A nanobody against a Thorarchaeota lipoate--protein ligase

A glutamate on one of the target's helices stands out at this site: the starting nanobody pairs it with an arginine and rests aromatic rings against it. The target is a lipoate--protein ligase, or possibly one domain of it, from a Thorarchaeota archaeon.

Target sequence: MRHNAVEFPEVGIVHKSSYKVPGGKLIKVSLEVEDRQISRILITGDFFIHPESTLPEIEENLIGCTLDKDEITEVIQSSLDARNAYPVGFTASDMAHAILKAFD

Starting nanobody: EVQLQESGGGLVQAGGSLRLSCAASGSISSISVLGWYRQAPGKQREVVAVIFRNGTKIYVDSVKGRFTISRDNAKNTVYLQMNSLKPEDTAVYYCNVRDYLDEGYEEWGKGTLVTVSS

Predicted complex (target, then binder):
């Protein structure tokens, strides 16, 4: 569900996860897949990213990714690097894990 | 293993444009991430732009709206179109390729100097 006061409209099968990072924060994921690629995604939780605009950009940049841990981690890390962002309570790898956990 | 050669650097006045090219010695069509990085004197190397195989493009904030990364798979070439150049864009620009599907494969070019005068 997008935190920007809008719902995450469910137009197809939605995959969900909730992942508590060991020693970190909670990451919640809702996503849809089309043609084996992420077609929509919402990431929420009690973690922090500075600047806050980084999270919507991560979500946008993940559109079109395959369900590959390394690809997803690299997109997240590149998004963080491009903003000189600092995540609190998770790493790019933790967030990629939370995303793929939706398919357990 | 591809070899990378940058070109297109040089001296340009503020407000001007340059196009950097990075020629690869082999196919880039399957390479996971292609990118441009830069290193200004006395600073660490920083990301400028990356382009993923799926077409996703990511830019550092300071160049958004001014720079465009692109690829031409037929020519095995990556481009960086740099418009509205500023003195703070002065740096050595490096081409980079990474392939996380090929056991962490990564290669860097030798760099091309861009100098933007005020």
């Amino acid at each position: 569900m997008r935190h920007n006061a809008v719902e995450f409209p469910e137009v197809g099968i939605v995959h969900k996860s909730s992942y508590k990072v060991p020693g970190g924060k909670l990451i919640k994921v809702s996503l849809e897949v089309e043609d084996r690629q992420i077609s929509r995604i919402l990431i929420t939780g009690d973690f922090f990213i500075h600047p806050e605009s980084t999270l919507p950009e991560i979500e946008e940049n993940l559109i079109g990714c395959t369900l590959d841990k390394d690809e997803i981690t690299e997109v997240i890390q590149s998004s963080l690097d491009a903003r000189n962002a600092y995540p609190v309570g998770f790493t790019a790898s933790d967030m990629a894990h939370a995303i793929l956990k939706a398919f357990d | 293993e591809v070899q990378l050669q940058e070109s297109g650097g040089g001296l340009v006045q503020a407000g001007g444009s340059l196009r950097l090219s990075c020629a690869a010695s082999g196919s880039i069509s399957s390479i996971s991430v292609l990118g441009w990085y830069r290193q200004a004197p006395g600073k660490q190397r920083e990301v400028v732009a990356v382009i993923f195989r799926n077409g996703t493009k990511i830019y550092v904030d300071s160049v958004k709206g001014r720079f465009t990364i692109s690829r031409d798979n037929a020519k095995n070439t990556v481009y960086l179109q740099m418009n509205s150049l500023k003195p703070e864009d002065t740096a050595v620009y490096y081409c980079n390729v990474r392939d996380y599907l090929d056991e962490g494969y990564e290669e860097w070019g030798k760099g091309t100097l861009v100098t933007v005068s005020s």

All structures here are computed, and each mutation's effect is inferred from how a model rates the interface, without any measurement. Numbering is sequential along each chain, with no antibody scheme applied.

That glutamate is the target's Glu74, met by the binder's Phe52, Arg98 and Tyr100. The binder's CDR2 also reaches the target's Asn61, Val75, Ser78 and Ser79, while its framework meets Glu57, Asp81, Ala82 and Arg83. Each candidate is made from the best design so far, the incumbent, and compared with it. Mutated residues are always the binder's, and the residues they touch are the target's.

1. Threonine 56, lying against Asn61, goes to isoleucine, and tyrosine 100, against Asp70, Glu71 and Glu74, goes to leucine. The predicted binding verdict is unfavorable. Ile56 still meets Asn61, but Leu100 reaches only Glu74, and the binder's Phe52 loses Ser78. Reduced coverage of the helix may be the cost.

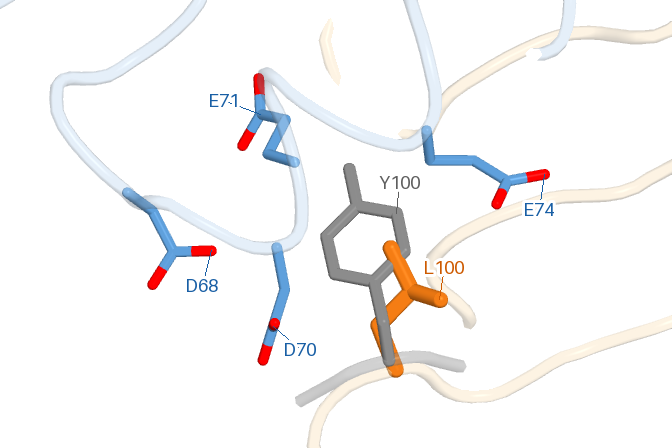
Tyrosine 100 to leucine near Asp70, Glu71 and Glu74, with the old side chain gray, the new one orange and target residues blue. Here and below, any dashes link polar atoms that lie close in one sampled model; the text counts only contacts that most of the models share.

2. Consider isoleucine 58 to tyrosine with leucine 101 to arginine. Ile58 sits against Asn61, Ser78 and Ser79, while Leu101 grazes Asp68. Predicted affinity is sharply lowered, and the model finds no dependable pose. A ring may not fit the space at 58, though the arginine could also be responsible.

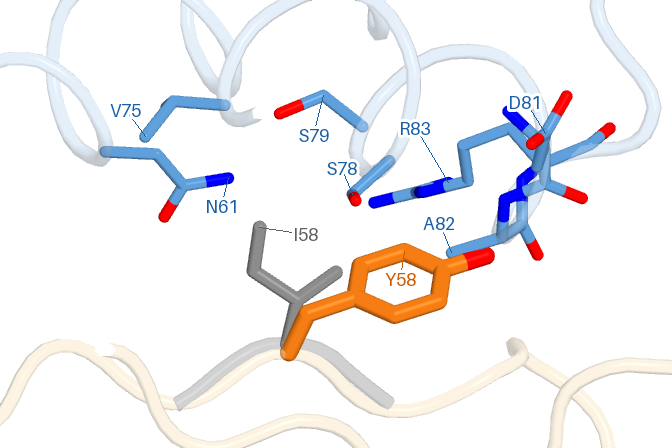
Isoleucine 58 to tyrosine, laid onto the earlier pose, near Asn61, Ser78 and Ser79.

3. Isoleucine 58 becomes glutamine, and tyrosine 100, on the acidic stretch from Asp70 to Glu74, becomes arginine. The takeaway is that modelled binding deteriorates badly. No reliable complex forms. Arginine looks a natural partner for those acids, but any attraction apparently cannot offset replacing both packing side chains.

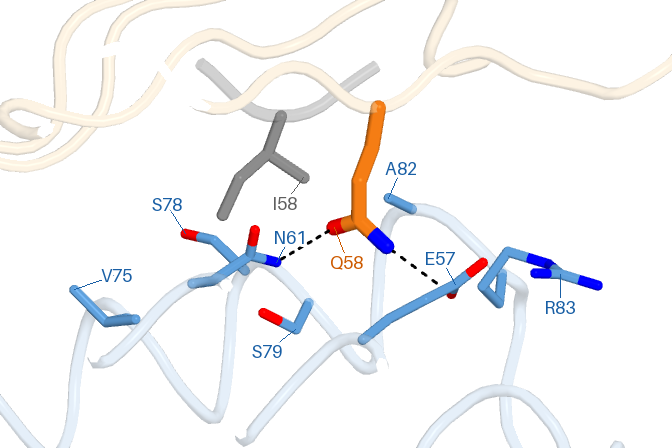
Isoleucine 58 to glutamine near Asn61, Val75, Ser78 and Ser79.

4. At the same positions, isoleucine 58 goes to serine and tyrosine 100 to asparagine. What this produces is much weaker predicted binding, with no settled placement. Both replacements are smaller and polar, so they probably bury too little surface.

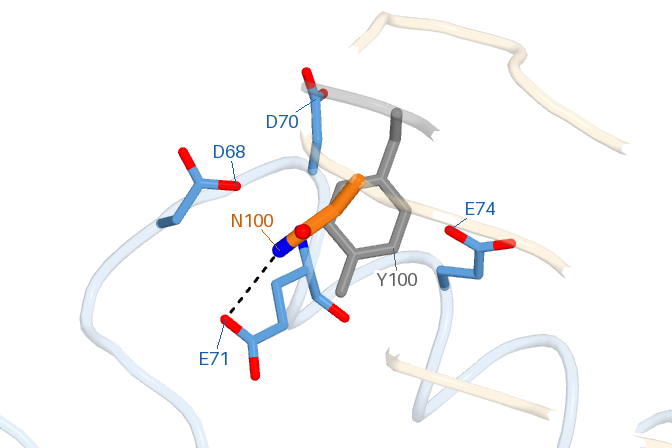
Tyrosine 100 to asparagine near Asp70, Glu71 and Glu74.

5. Looking at arginine 98 to glutamine with tyrosine 100 to asparagine, both old residues engage Glu74, the arginine through a salt bridge. The computed verdict is strongly unfavorable, and the pose is uncertain. Losing the charge and the ring together likely leaves CDR3 little to hold on with.

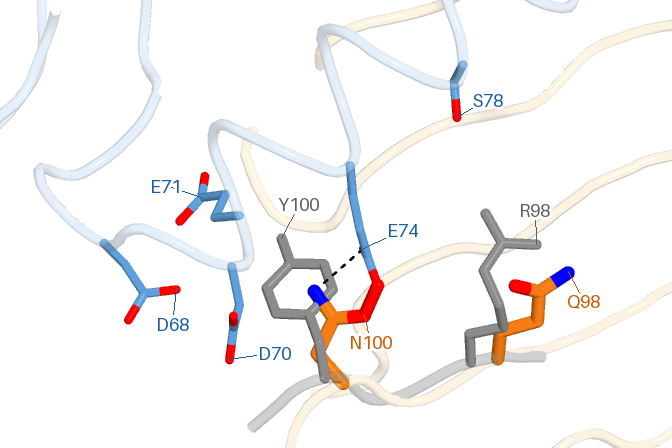
Arginine 98 to glutamine and tyrosine 100 to asparagine near Asp70, Glu71 and Glu74.

6. Consider isoleucine 58 to glutamate, at the Asn61 and Ser78 contact, with tyrosine 59 to tryptophan, which replaces a ring just brushing Ala82. Expected affinity falls steeply, and no convincing complex emerges. Burying a carboxylate against an already acidic target would be costly, although the tryptophan's share is unknown.

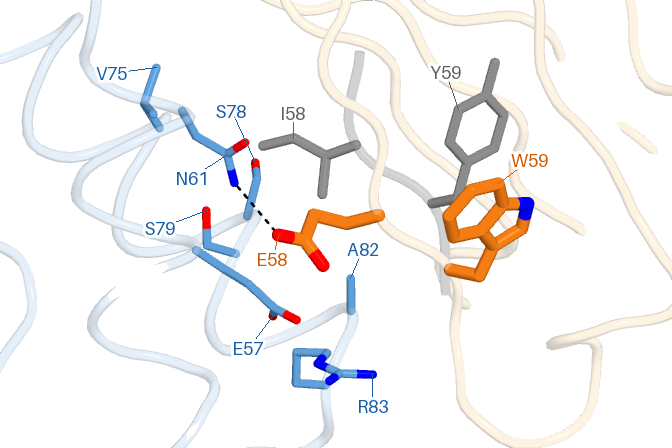
Isoleucine 58 to glutamate and tyrosine 59 to tryptophan near Asn61, Ser78, Ser79 and Ala82.

7. Isoleucine 31 in CDR1, which has no lasting target contact, goes to phenylalanine, alongside threonine 56 to isoleucine (at Asn61) and tyrosine 100 to leucine (at the acidic stretch). Here predicted binding deteriorates. Phe31 makes no steady contact either, Ile56 moves to Cys65, and Leu100 meets Asp70 and Glu74. Losing the contact with Glu71 may matter, as in candidate 1.

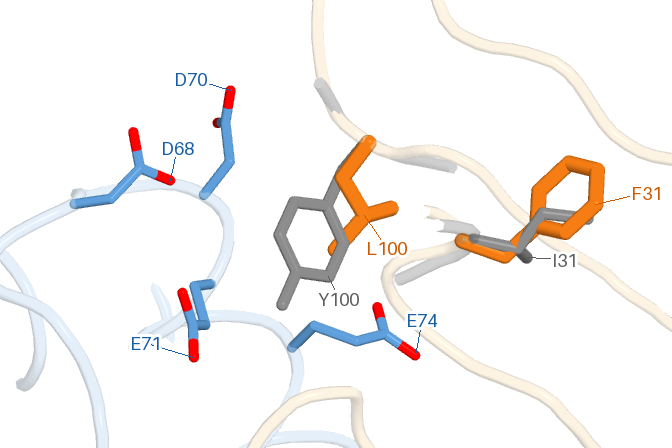
Tyrosine 100 to leucine and isoleucine 31 to phenylalanine, with Asp70, Glu71 and Glu74.

8. Asparagine 54, hydrogen bonded to the Gly64 backbone, goes to serine, and threonine 56, beside Asn61, goes to isoleucine. This produces tighter predicted binding and a new incumbent carrying both mutations. Ser54 hydrogen bonds to Glu71, Ile56 lies on the Gly64 and Cys65 loop, and the binder's Ile58 gains Val75. The binder's Lys64 also leaves the like-charged Arg83 of the target. The shorter serine may let CDR2 settle with hydrocarbon against the loop, but neither mutation is tested alone.

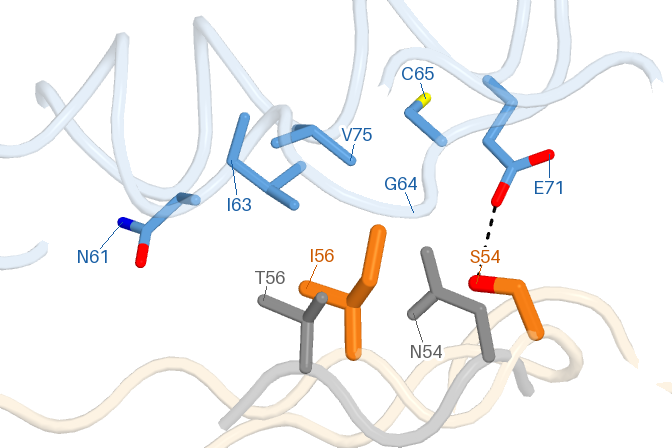
Asparagine 54 to serine and threonine 56 to isoleucine near Gly64, Cys65 and Glu71.

9. Looking at phenylalanine 52 to tyrosine with tyrosine 100 to tryptophan, the old rings cover Glu74 and Val75, and Asp70, Glu71 and Glu74, respectively. The modelled verdict is heavily unfavorable, with no trustworthy pose. Both side chains grow, so crowding around Glu74 is plausible.

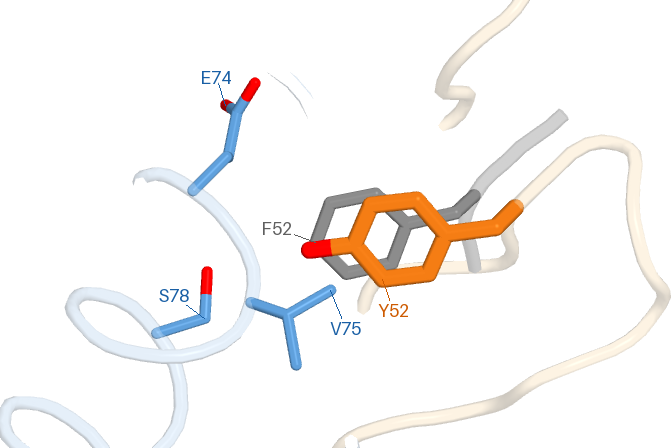
Phenylalanine 52 to tyrosine near Glu74, Val75 and Ser78.

10. Consider phenylalanine 52 to glycine, removing the ring on Glu74 and Val75, with tyrosine 59 to arginine, at the fringe by Ala82. Predicted affinity is greatly lowered, and the model cannot place the binder reliably. Glycine probably leaves a hole in the middle of the interface, and the arginine may add trouble near the target's Arg83.

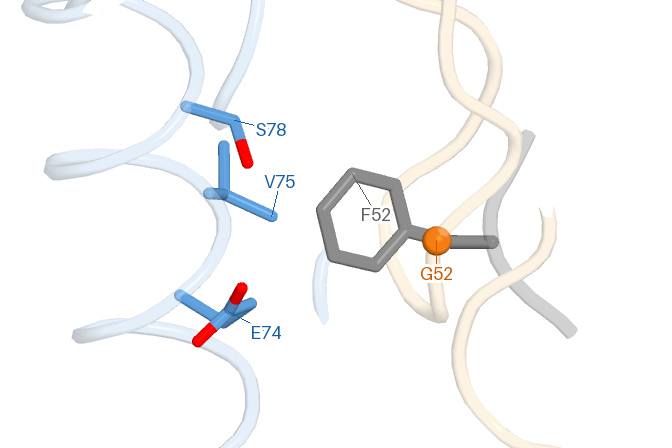
Phenylalanine 52 to glycine, laid onto the earlier pose, near Glu74, Val75 and Ser78.

11. Arginine 53, without a steady partner, goes to lysine, and leucine 101, now skimming Asp70, goes to glycine. The takeaway is that computed binding improves, and both mutations join the incumbent. Neither new residue holds a steady contact, so the contacts don't explain the gain.

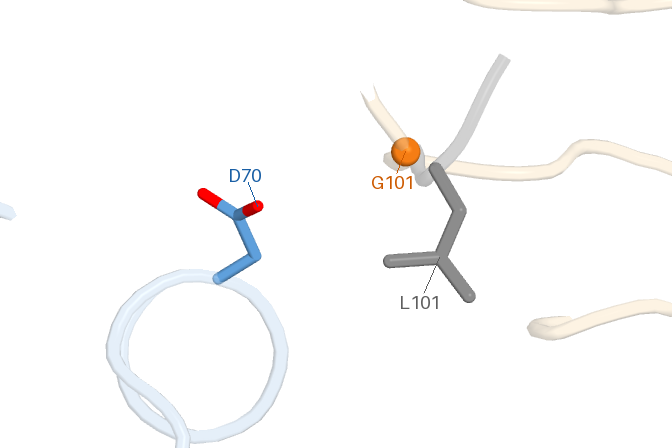
Leucine 101 to glycine near Asp70.

12. Phenylalanine 52 (on Glu74 and Val75) goes to leucine, isoleucine 56 (on Cys65) to serine, and isoleucine 58 (on Asn61, Val75 and Ser78) to leucine. What follows is far weaker predicted binding, without a credible pose. Reshaping so much of CDR2's nonpolar face at once likely spoils its fit.

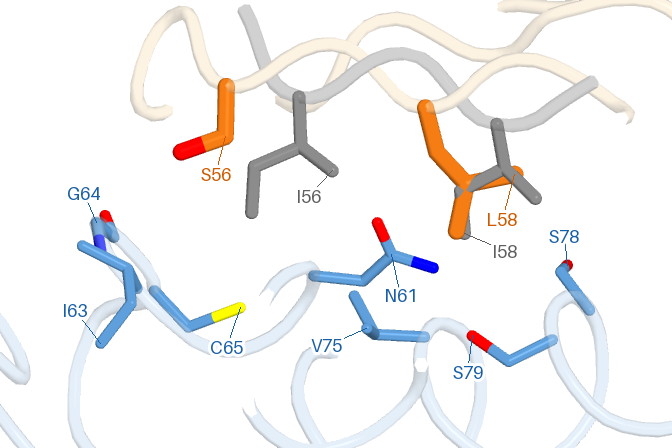
Isoleucine 58 to leucine and isoleucine 56 to serine near Asn61, Cys65, Val75 and Ser78.

13. Looking at phenylalanine 52 to valine, on Glu74 and Val75, with serine 54 to glutamate, at the hydrogen bond to Glu71, the predicted verdict is neutral. The incumbent stays. Val52 keeps both partners, while Glu54 has no steady one. The binder's Val33, Lys53 and Ile56 pick up Glu74, Glu71 and Val75, respectively, which may compensate. Apparently position 52 can do without a ring.

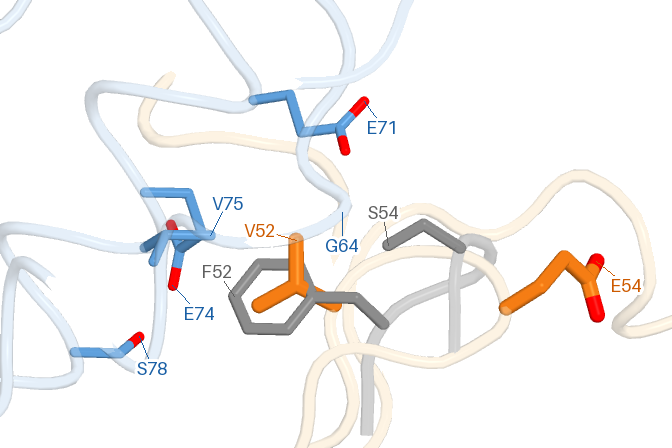
Phenylalanine 52 to valine and serine 54 to glutamate near Glu71, Glu74 and Val75.

14. Consider isoleucine 58 to leucine, against Asn61, Val75 and Ser78, with tyrosine 100 to glycine, on the acidic stretch. Expected affinity drops a long way, and no clear pose survives. Removing the side chain at 100 could be enough, but leucine's different branching may also fit poorly at 58.

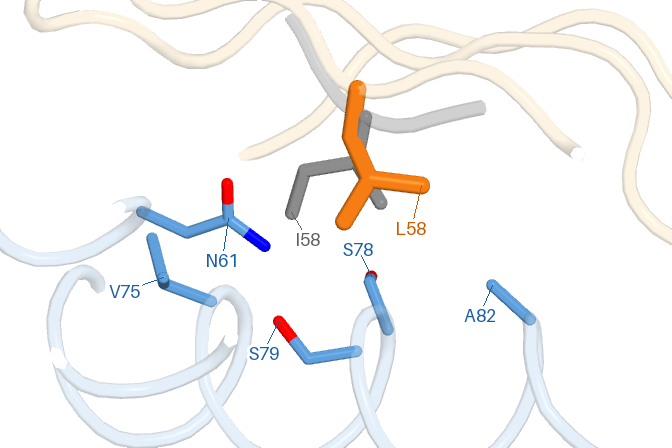
Isoleucine 58 to leucine near Asn61, Val75 and Ser78.

15. Tyrosine 59, at the edge by Ala82, goes to phenylalanine, and arginine 98, paired with Glu74, goes to lysine. Here modelled binding holds steady, and neither is adopted. Phe59 brushes Ala82 as before and Lys98 keeps the salt bridge, suggesting that either positive side chain will serve.

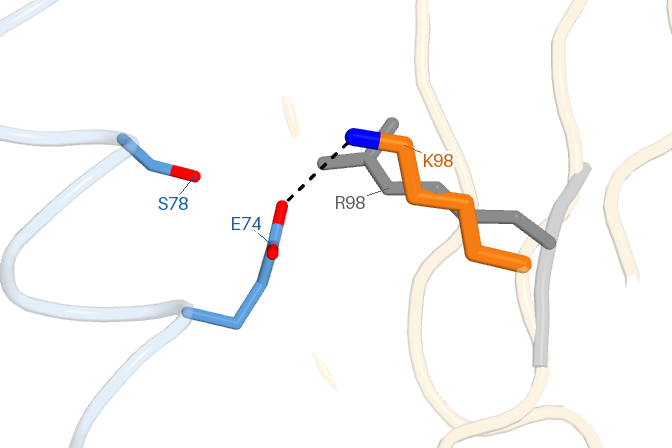
Arginine 98 to lysine near Glu74 and Ser78.

16. Lysine 57, grazing Asn61, goes to threonine, tyrosine 100, on the acidic stretch, to phenylalanine, and glutamate 103, with no steady partner, to aspartate. This produces essentially unaltered predicted binding, so the incumbent remains. Thr57 and Asp103 stay peripheral, and Phe100 keeps Asp70, Glu71 and Glu74. The tyrosine's hydroxyl seems dispensable.

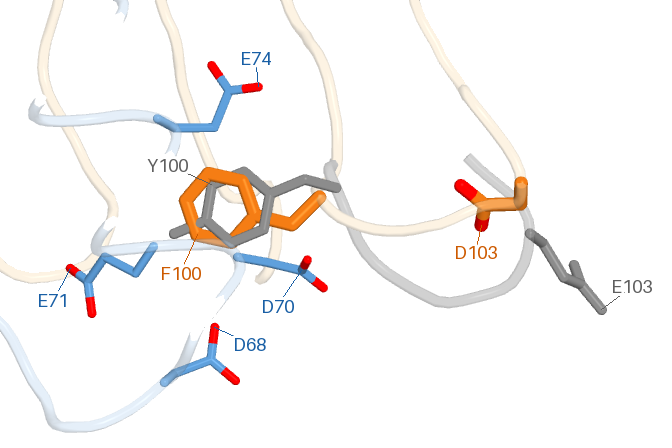
Tyrosine 100 to phenylalanine and glutamate 103 to aspartate, with Asp70, Glu71 and Glu74.

17. Isoleucine 31, still without a steady contact, goes to phenylalanine, lysine 57, grazing Asn61, to isoleucine, and tyrosine 100, on the acidic stretch, to leucine. The computed binding verdict is favorable, and all three are carried forward. Phe31 and Ile57 add no real contact, and Leu100 covers Asp70 and Glu74, so the contacts leave the gain unexplained. Phe31 and Leu100 also appear in the losing candidate 7. Perhaps giving up Glu71 costs less now that the binder's Ser54 engages it, or perhaps Ile57 helps indirectly.

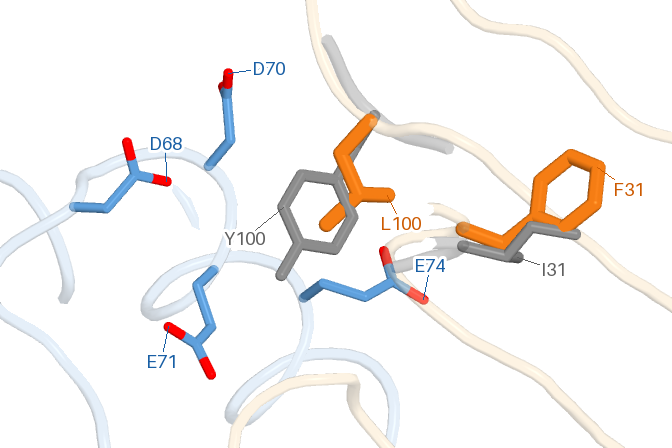
Tyrosine 100 to leucine and isoleucine 31 to phenylalanine, with Asp70, Glu71 and Glu74.

18. Consider valine 50 to leucine, at a faint contact with Ser78, with phenylalanine 52 to arginine, on Glu74 and Val75. Predicted affinity is lowered drastically, and the pose becomes unreliable. Arginine could in principle pair with Glu74, but its charge probably sits badly against Val75, and the larger leucine may add crowding.

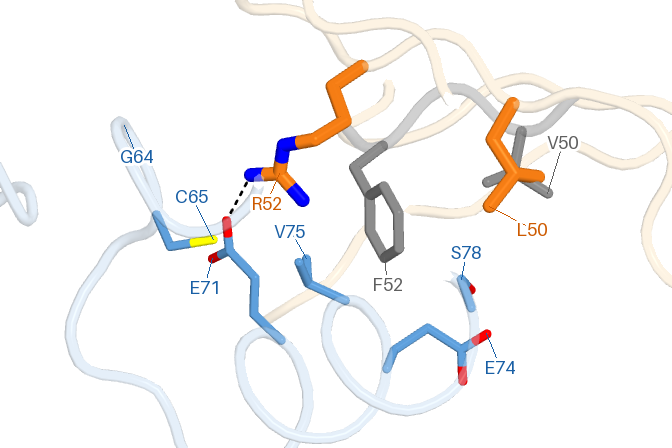
Phenylalanine 52 to arginine and valine 50 to leucine near Glu74, Val75 and Ser78.

The overall best is candidate 17, with a confidently modelled interface and far better predicted binding than the start. It carries Phe31, Lys53, Ser54, Ile56, Ile57, Leu100 and Gly101.

Final nanobody: EVQLQESGGGLVQAGGSLRLSCAASGSISSFSVLGWYRQAPGKQREVVAVIFKSGIIIYVDSVKGRFTISRDNAKNTVYLQMNSLKPEDTAVYYCNVRDLGDEGYEEWGKGTLVTVSS

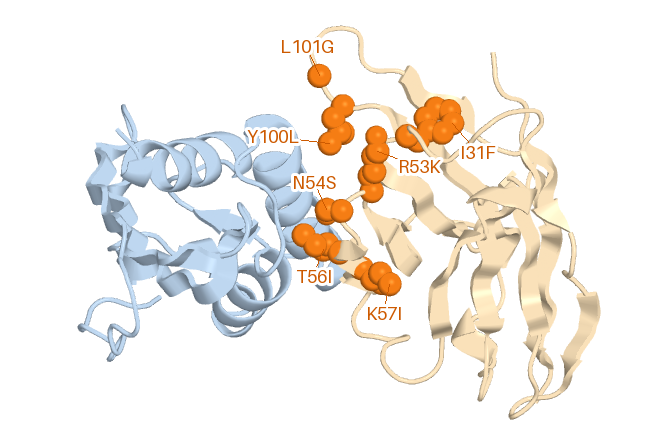
The whole final complex, target pale blue and binder pale orange, with side chains that differ from the start as orange spheres.

For this target, the predictions favor a nonpolar CDR2 face: phenylalanine or valine at 52 against Glu74 and Val75, isoleucine at 56 on Gly64 and Cys65, and isoleucine at 58 against Asn61, Val75 and Ser78. Serine at 54 adds a hydrogen bond to Glu71, though a design can match it without that bond. In CDR3 they favor arginine or lysine at 98 for Glu74, and tyrosine, phenylalanine or, in the right background, leucine at 100 across the acidic stretch.

The framework contacts, never mutated here, complete the interface. The binder's Val47 and Val60 rest on the target's Asp81 and Ala82 region, its Asp61 makes a backbone hydrogen bond to Ala82, and its Lys64 pairs with the target's Glu57.

The predictions disfavor every tested replacement of Ile58, even leucine, along with tyrosine, glycine, leucine or arginine at 52 and arginine, asparagine, tryptophan or glycine at 100. All of these come with other mutations, so individual blame is uncertain. Still, acidic as this surface is, the models give no support for trading packing side chains for positive charge.